# A helical minibinder on the surface of a Streptomyces SCP domain

The binder covers a largely nonpolar patch on an SCP domain-containing protein from Streptomyces. Helices and strands of the target meet here to present aliphatic, methionine and tryptophan side chains, bordered by loops, charged residues and the start of the chain.

Target sequence: MTSNDLLATAAQRHSADMASRDYFSHTSPDGTDPGDRITAAGYRWSTYGENIAKGQRTPADVMKSWMDSPGHRANILNCSFKEMGIGKQDSGGGPVWTQKFGAR

Starting minibinder, 89 residues: MKAKEFVEKFEELAKKYPKFDLSAIALALLMLAMKEDSEDAPTTILVGMTMLYRHYEKTGSKEEKEGLKEFTELSEEFAKRLEEEEKSR

A model of the two together, with the target as the first chain:
């Protein structure tokens, strides 16, 4: 698995949007889903995944929370995902983190 | 060294040494990333942690998984100390 700048761009945009419009969901208020966001960033995909977190202040806290959650953990361990990108946005309720996975 | 370059070096080491103890290398790379005064450091650290957990959860022995947990906790202590030092400036 390698890092990808397009996935990181989409992840940062989603974290910023969740912080600015005060929501916490894979689907934006406009109905845009994780696949739509990576497509808009220019990432061509055959499969994708997304984990989000809010309030954890450090990478270690985020990782622990995701690994203790079966759905989030399944995304991290999914061997079909070849690329990853992460975004983080500070907000009044704590940092908002987005992890995006993909394969072309 | 930028956060992107840090991640690329980490990925190269993971490919080169699929069975070696990654905790010492990951600790060194996290310490370097945390010394950089950049907004990219937290996301770079999380990318690295994801790759470590993915590797050790699928292939690691019980001892390697415990080492990864200890490495993560130690890295968190360093992050908290660096954050406290910045706030004290």
């Amino acid at each position: 698995m390698t890092s990808n700048d397009l996935l990181a761009t989409a992840a940062q945009r989603h974290s910023a949007d969740m912080a600015s419009r005060d929501y916490f969901s894979h689907t934006s208020p406009d109905g845009t889903d994780p696949g739509d966001r990576i497509t808009a960033a220019g990432y061509r995909w055959s499969t994708y995944g997304e984990n989000i977190a809010k309030g954890q202040r450090t990478p270690a806290d985020v990782m622990k929370s995701w690994m203790d959650s079966p759905g989030h953990r399944a995304n991290i361990l999914n061997c079909s995902f070849k690329e990853m990108g992460i975004g983080k946005q500070d907000s009044g309720g704590g940092p908002v983190w987005t992890q995006k996975f993909g394969a072309r | 060294m930028k956060a992107k370059e840090f991640v690329e070096k980490f990925e190269e080491l993971a490919k080169k040494y699929p069975k070696f103890d990654l905790s010492a290398i990951a600790l060194a790379l996290l310490m370097l990333a945390m010394k950089e005064d950049s907004e990219d450091a937290p996301t770079t650290i999380l990318v690295g942690m994801t790759m470590l957990y993915r590797h050790y959860e699928k292939t690691g022995s019980k001892e390697e998984k415990e080492g990864l947990k200890e490495f993560t906790e130690l890295s968190e202590e360093f992050a908290k100390r660096l954050e406290e030092e910045e706030k004290s400036r």

Binder helix 3 lies across the patch. Its L46 sits among target residues P59, V62, M63, W66, I86 and W97, its T50 hydrogen bonds to target Q99, and its R54 hydrogen bonds to the target backbone at I76, N78 and F81. Binder helix 4 runs along the edge, where E83 forms a salt bridge with target R57.

All structures and binding effects here are computed, and none was measured in an experiment. Each mutant is built from and compared with the baseline, the best design so far.

## The nonpolar patch and its surroundings

E11S/L46W/K58H is a poorer predicted binder than the starting design. In the baseline, binder L46 fills the nonpolar pocket, K58 touches target L77 and C79 and hydrogen bonds to the L77 backbone, and E11 on helix 1 has no regular partner. The mutant cannot be placed reliably, so its contacts are unknown. Tryptophan may be too bulky for the pocket, but its effect cannot be separated from the others.

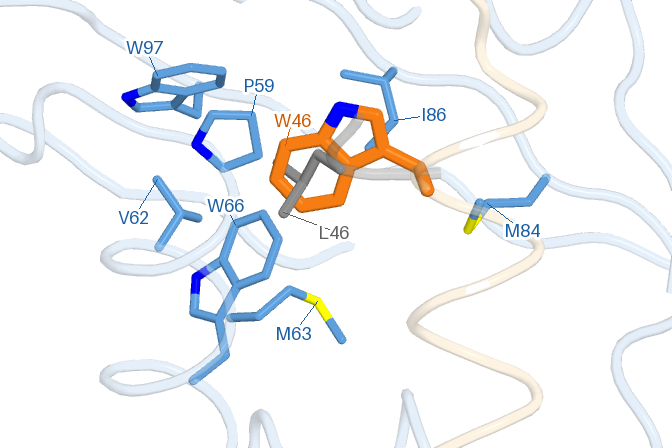
Binder L46W, with the old side chain in gray, the new one in orange, and target residues including M63, W66, I86 and W97 in blue. In every panel, a dashed line is a polar contact in that particular model; some don't hold up in repeat predictions, and the text doesn't count them.

F20L leaves predicted affinity about the same and is not kept. Neither the aromatic ring nor the smaller leucine makes lasting contact with the target from this binder loop.

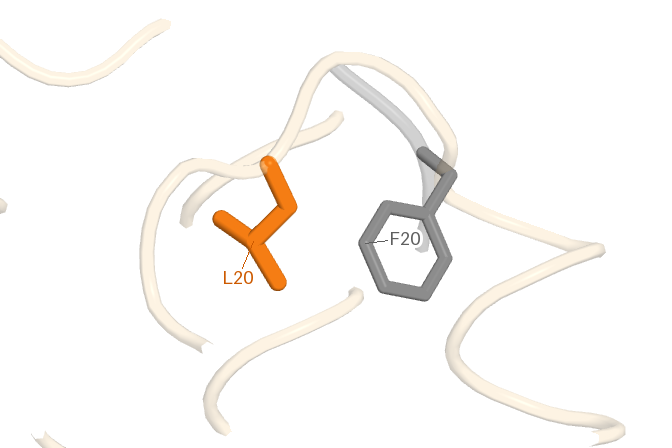
Binder F20L, with the old binder laid onto the new pose and no target residue near enough to draw.

With P42A, predicted affinity is again essentially unchanged, and the baseline stands. Proline on binder helix 3 rests against target K88 and W97, whereas alanine reaches only W97. The contact with K88 therefore seems to contribute little.

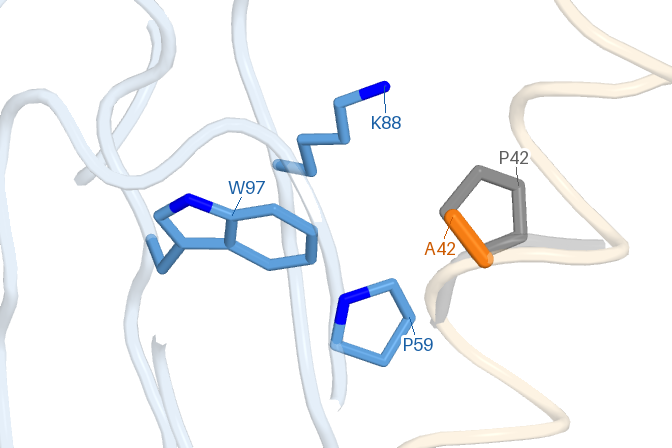
Binder P42A beside target P59, K88 and W97.

K4M/T50D/E83K is expected to reduce affinity greatly. Binder T50 normally lies against target I76 and M84 while bonding to Q99, and binder E83 pairs with target R57; K4 on helix 1 has no steady partner at this stage. No dependable binding mode emerges for the mutant. Burying aspartate among nonpolar groups and bringing lysine toward an arginine are both plausible penalties.

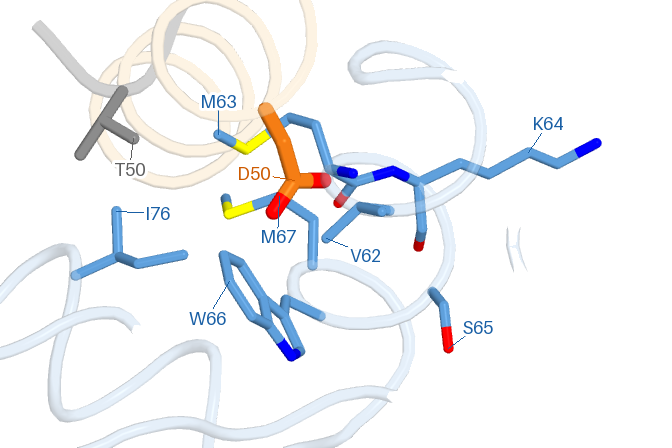
Binder T50D, with the mutant laid onto the earlier design's pose, near target M63, W66, M67 and I76.

For L46Y alone, predicted affinity falls sharply. Leucine fits among target P59, V62, M63, W66, I86 and W97, but with tyrosine the binder's position becomes uncertain. Together with the tryptophan-containing mutant, this suggests that the pocket has little room for an aromatic ring. The tyrosine hydroxyl may also be costly to bury.

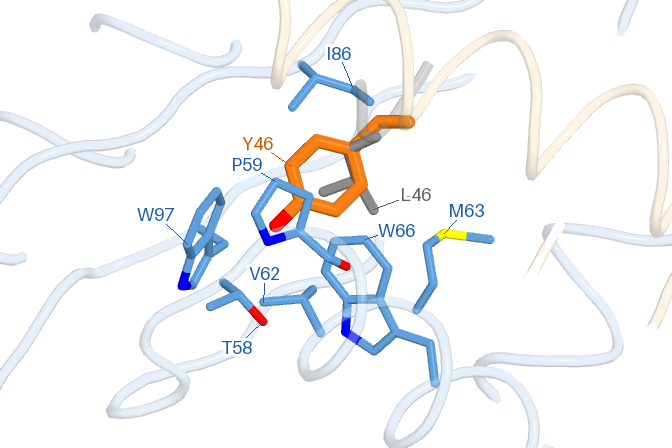
Binder L46Y among target P59, V62, M63, W66, I86 and W97.

E11I makes no appreciable difference to predicted affinity and is set aside. It exchanges a charge for a branched hydrocarbon on binder helix 1, but neither side chain engages the target consistently.

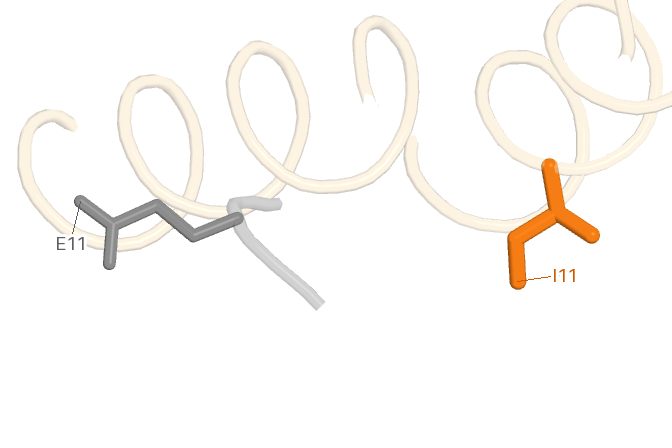
Binder E11I, with the old binder laid onto the new pose and no target residue in drawing range.

P42W/V47M/T50R is strongly disfavored by the calculation. Along binder helix 3 in the baseline, P42 meets target K88 and W97, V47 meets target M84 and I86, and T50 bonds to target Q99. Each replacement is larger, and the resulting complex is too uncertain to assign contacts. Crowding of a closely fitted face is a reasonable inference, though no single substitution can be blamed.

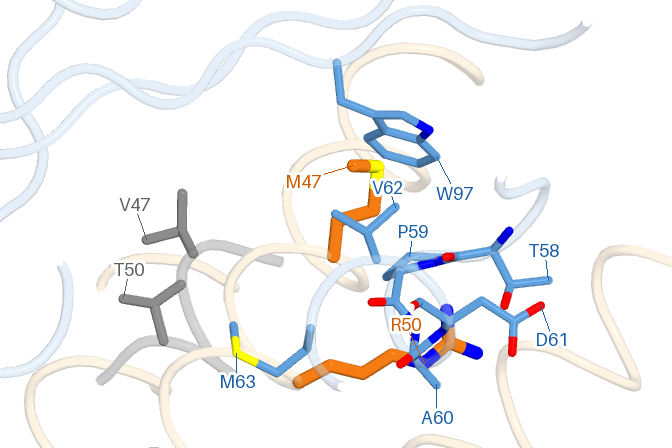
Binder T50R and V47M, with the mutant laid onto the earlier design's pose, near target P59, V62, M63 and W97.

## The flanking helices and the rim

D21L/K65E/A79M is expected to enhance affinity and becomes the baseline. On binder helix 4, methionine at 79 reaches target P59, which alanine did not. Binder positions 21, in a loop, and 65, on helix 4, stay out of contact, while binder K58 loses its hold on target L77 and C79. Extra nonpolar cover for P59 could explain the gain, but A79M is never tested alone.

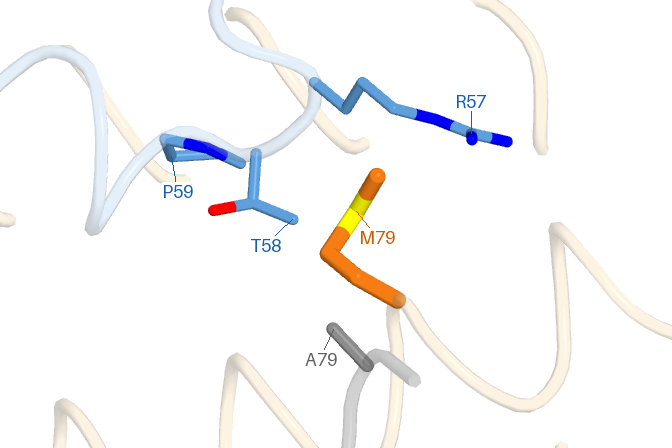
Binder A79M beside target R57, T58 and P59.

With L74K, predicted affinity rises, and the substitution is carried forward. Neither residue at this helix 4 position holds a target contact, but the interface changes elsewhere. On binder helix 1, K4 now touches target S3, and V7 touches target T2 and S3. Binder M51 leaves target T2 and M84, and binder E57 loses its salt bridge to target R73. The benefit appears indirect, perhaps through an adjustment of the helices.

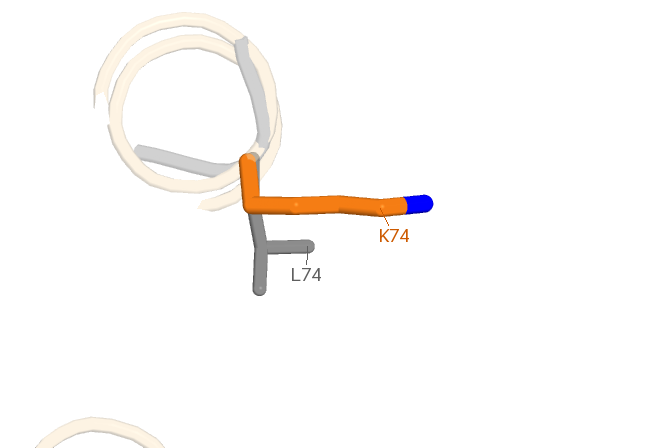
Binder L74K, with no target residue close enough to draw.

V7Y/M51R/K58D is a much poorer predicted binder than this baseline. Tyrosine at binder position 7 loses valine's contacts with target T2 and S3. Arginine at 51 replaces packing against target M1 with a hydrogen bond to its backbone, and aspartate at 58 gives up a glancing contact with target R73. Binder R54 also loses its bond to the backbone of target I76. The new hydrogen bond apparently cannot offset these combined losses.

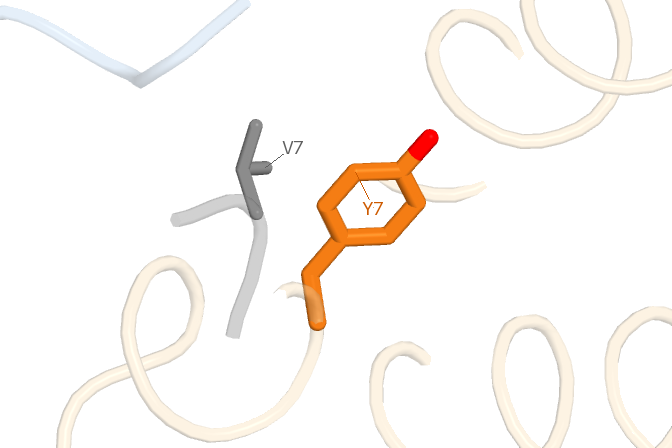
Binder V7Y, with the old binder laid onto the new pose and no target residue near enough to show.

L22P is favored by the calculation and joins the baseline. Neither leucine nor proline at this position in binder helix 2 has a steady target partner, and the only contact change is that binder K4 no longer rests on target S3. The contacts do not explain the gain. Proline restricts the backbone and might help define the beginning of the helix.

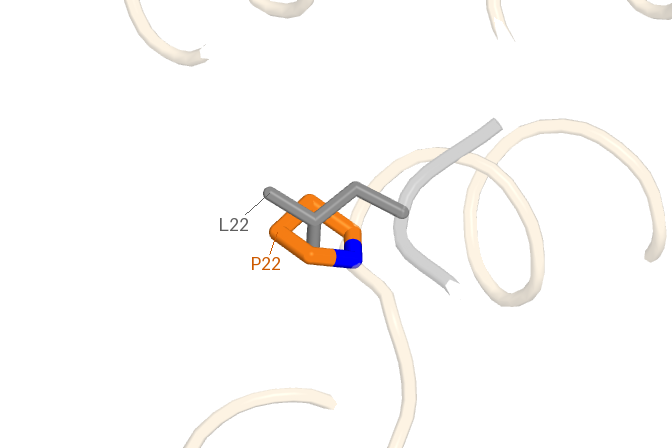
Binder L22P, with no target residue in drawing range.

Predicted affinity falls with K58E, so lysine stays. By now this helix 3 residue has no persistent target contact, and glutamate makes none either. Reversing the charge may have an unfavorable longer-range effect, but no direct interaction accounts for the result.

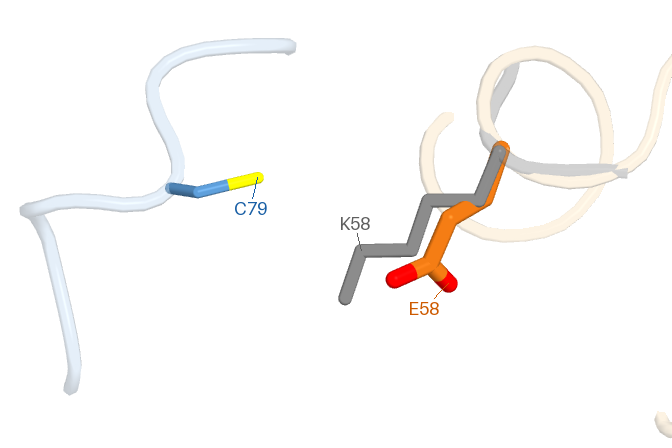
Binder K58E near target C79.

## The middle of helix 3

V7I/L46I/E83Y is expected to reduce affinity substantially. Isoleucine at binder position 46 touches the same pocket residues as leucine. However, I7 loses contact with target T2 and S3, and Y83 cannot keep the salt bridge to target R57. A baseline salt bridge between binder K4 and target D5 also disappears, as does the contact of binder V47 with target I86. Either these losses or a subtler misfit of isoleucine in the pocket could be responsible.

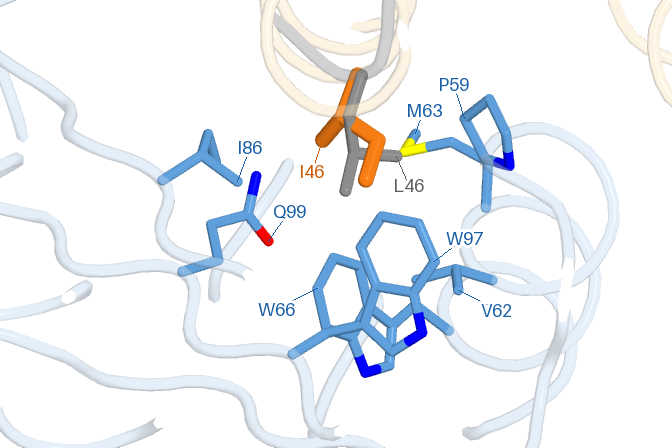
Binder L46I among target P59, V62, M63, W66, I86, W97 and Q99.

The calculation strongly disfavors I45M/L46I/Y53F. Binder M45 still meets target P59, and F53 retains tyrosine's contacts with target M63 and M67, but I46 no longer reaches target W66. Binder K4, V7 and P42 also part from target D5, S3 and K88, respectively. Both mutants containing L46I fare badly, which suggests that branching next to the backbone suits this site less well than leucine's shape. Neither isolates that substitution.

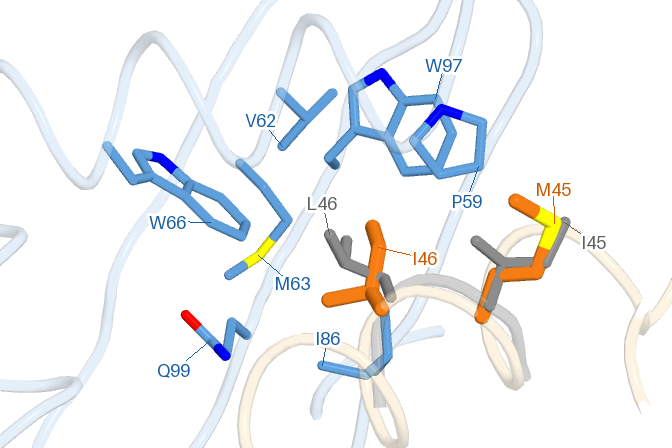
Binder L46I and I45M with target residues including P59, M63, W66 and W97.

G48V gives a poorer predicted binder. Neither glycine nor valine at this helix 3 position contacts the target steadily. Elsewhere, binder E11 gains contact with target T2 and a hydrogen bond to the backbone of target S3, binder T43 reaches target K88, and binder V7 loses target T2. The added bulk may disturb packing between the binder's helices, and the new contacts bring no net benefit.

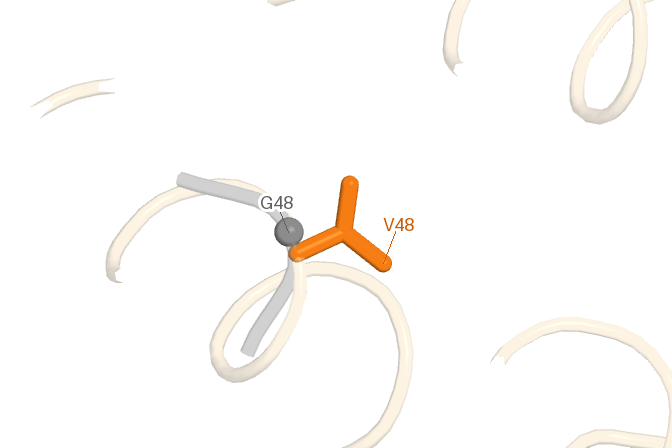
Binder G48V, with no target residue close enough to show.

## The target's loop and amino terminus

R54E causes a large fall in predicted affinity. The baseline arginine on binder helix 3 lies against target M1 and I76 and hydrogen bonds to the backbone of I76, N78 and F81. Glutamate keeps only the M1 contact, the binder shifts, and the salt bridges to target D5 and R57 are lost. Arginine can donate hydrogen bonds to backbone carbonyls whereas a carboxylate cannot, which probably explains the difference.

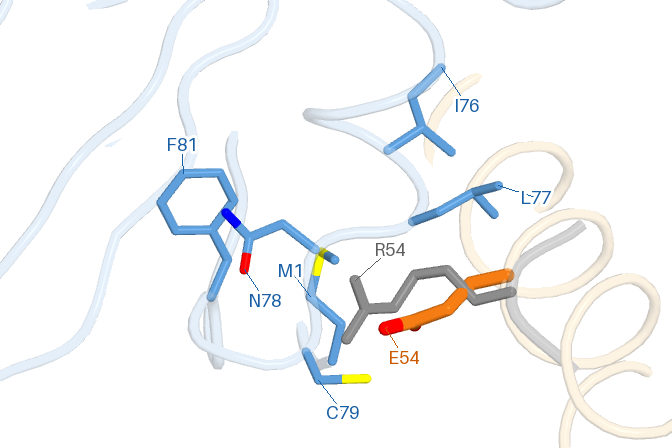
Binder R54E with target M1, I76, L77, N78, C79 and F81.

T43M/T50M/R54D is a far poorer predicted binder. In the baseline, binder T43 lies against target I86 and G87, T50 touches target M84 and bonds to Q99, and R54 holds the target loop. The mutant has no trustworthy placement. Methionine lacks threonine's hydroxyl, and aspartate lacks arginine's reach and donor groups, so several effects may combine.

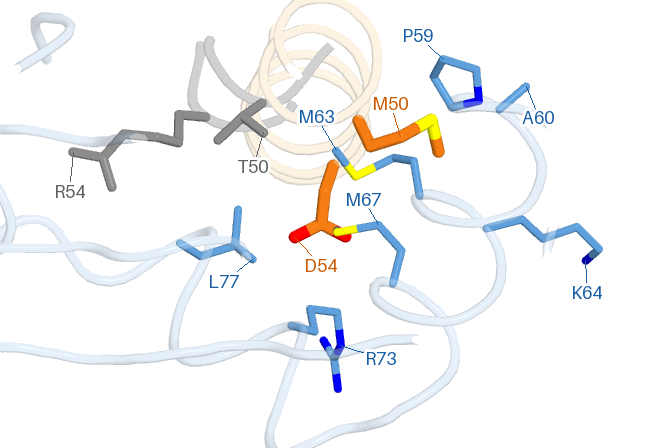
Binder R54D and T50M, with the mutant laid onto the earlier design's pose, near target M63, M67, R73 and L77.

R54Y is expected to reduce affinity greatly. Tyrosine settles against target L77 and C79 but makes none of arginine's backbone hydrogen bonds, and binder E83 loses its salt bridge to target R57. Since a neutral ring and an acid both do poorly here, the likely common cause is the loss of arginine's bonding network.

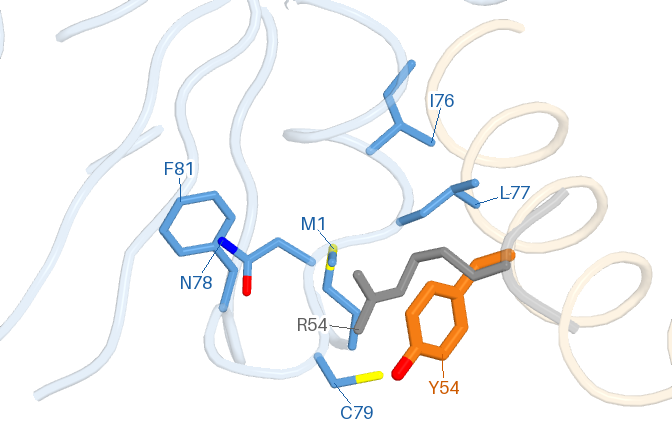
Binder R54Y with target M1, I76, L77, N78, C79 and F81.

E11D leaves predicted affinity about level and is not adopted. Glutamate on binder helix 1 only brushes target M1 and T2, and the shorter aspartate has no lasting contact. As with E11I, little seems to depend on this side chain.

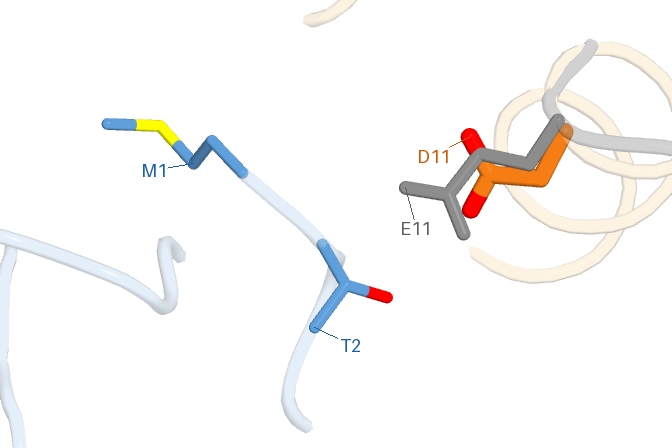
Binder E11D near target M1 and T2.

## The interface as a whole

The best design carries D21L/L22P/K65E/L74K/A79M. It is a far better predicted binder than the start, and its interface is modelled with confidence. Helix 3 is unchanged in sequence, and of the new residues only M79 contacts the target steadily.

Final sequence: MKAKEFVEKFEELAKKYPKFLPSAIALALLMLAMKEDSEDAPTTILVGMTMLYRHYEKTGSKEEEEGLKEFTEKSEEFMKRLEEEEKSR

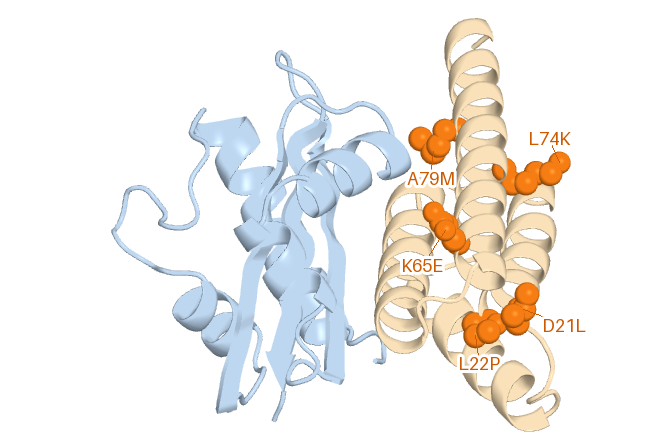
The whole final complex, with the target in pale blue, the binder in pale orange, and side chains that differ from the start as orange spheres.

The predictions favor a binder whose central helix combines a close nonpolar fit with specific hydrogen bonds. The clearest preferences are leucine at binder position 46, in the pocket lined by target W66 and W97, and arginine at 54, bonding to the target backbone at I76, N78 and F81. A small hydroxyl-bearing residue at 50 appears to suit target Q99, although T50 is only replaced in combination. Binder T43, I45, V47, M49 and Y53 complete the packing face, while position 42 accepts proline or alanine.

At the edges, the favored design places binder M79 on target P59 and binder V7 on target T2 and S3, with salt bridges from binder K4 to target D5 and from binder E83 to target R57. Binder P22 and K74 appear to help indirectly. The calculations argue against aromatic residues, and possibly isoleucine, at 46, against replacing R54, and against valine at 48 or glutamate at 58. With less certainty, they also disfavor charged or bulky side chains at 50.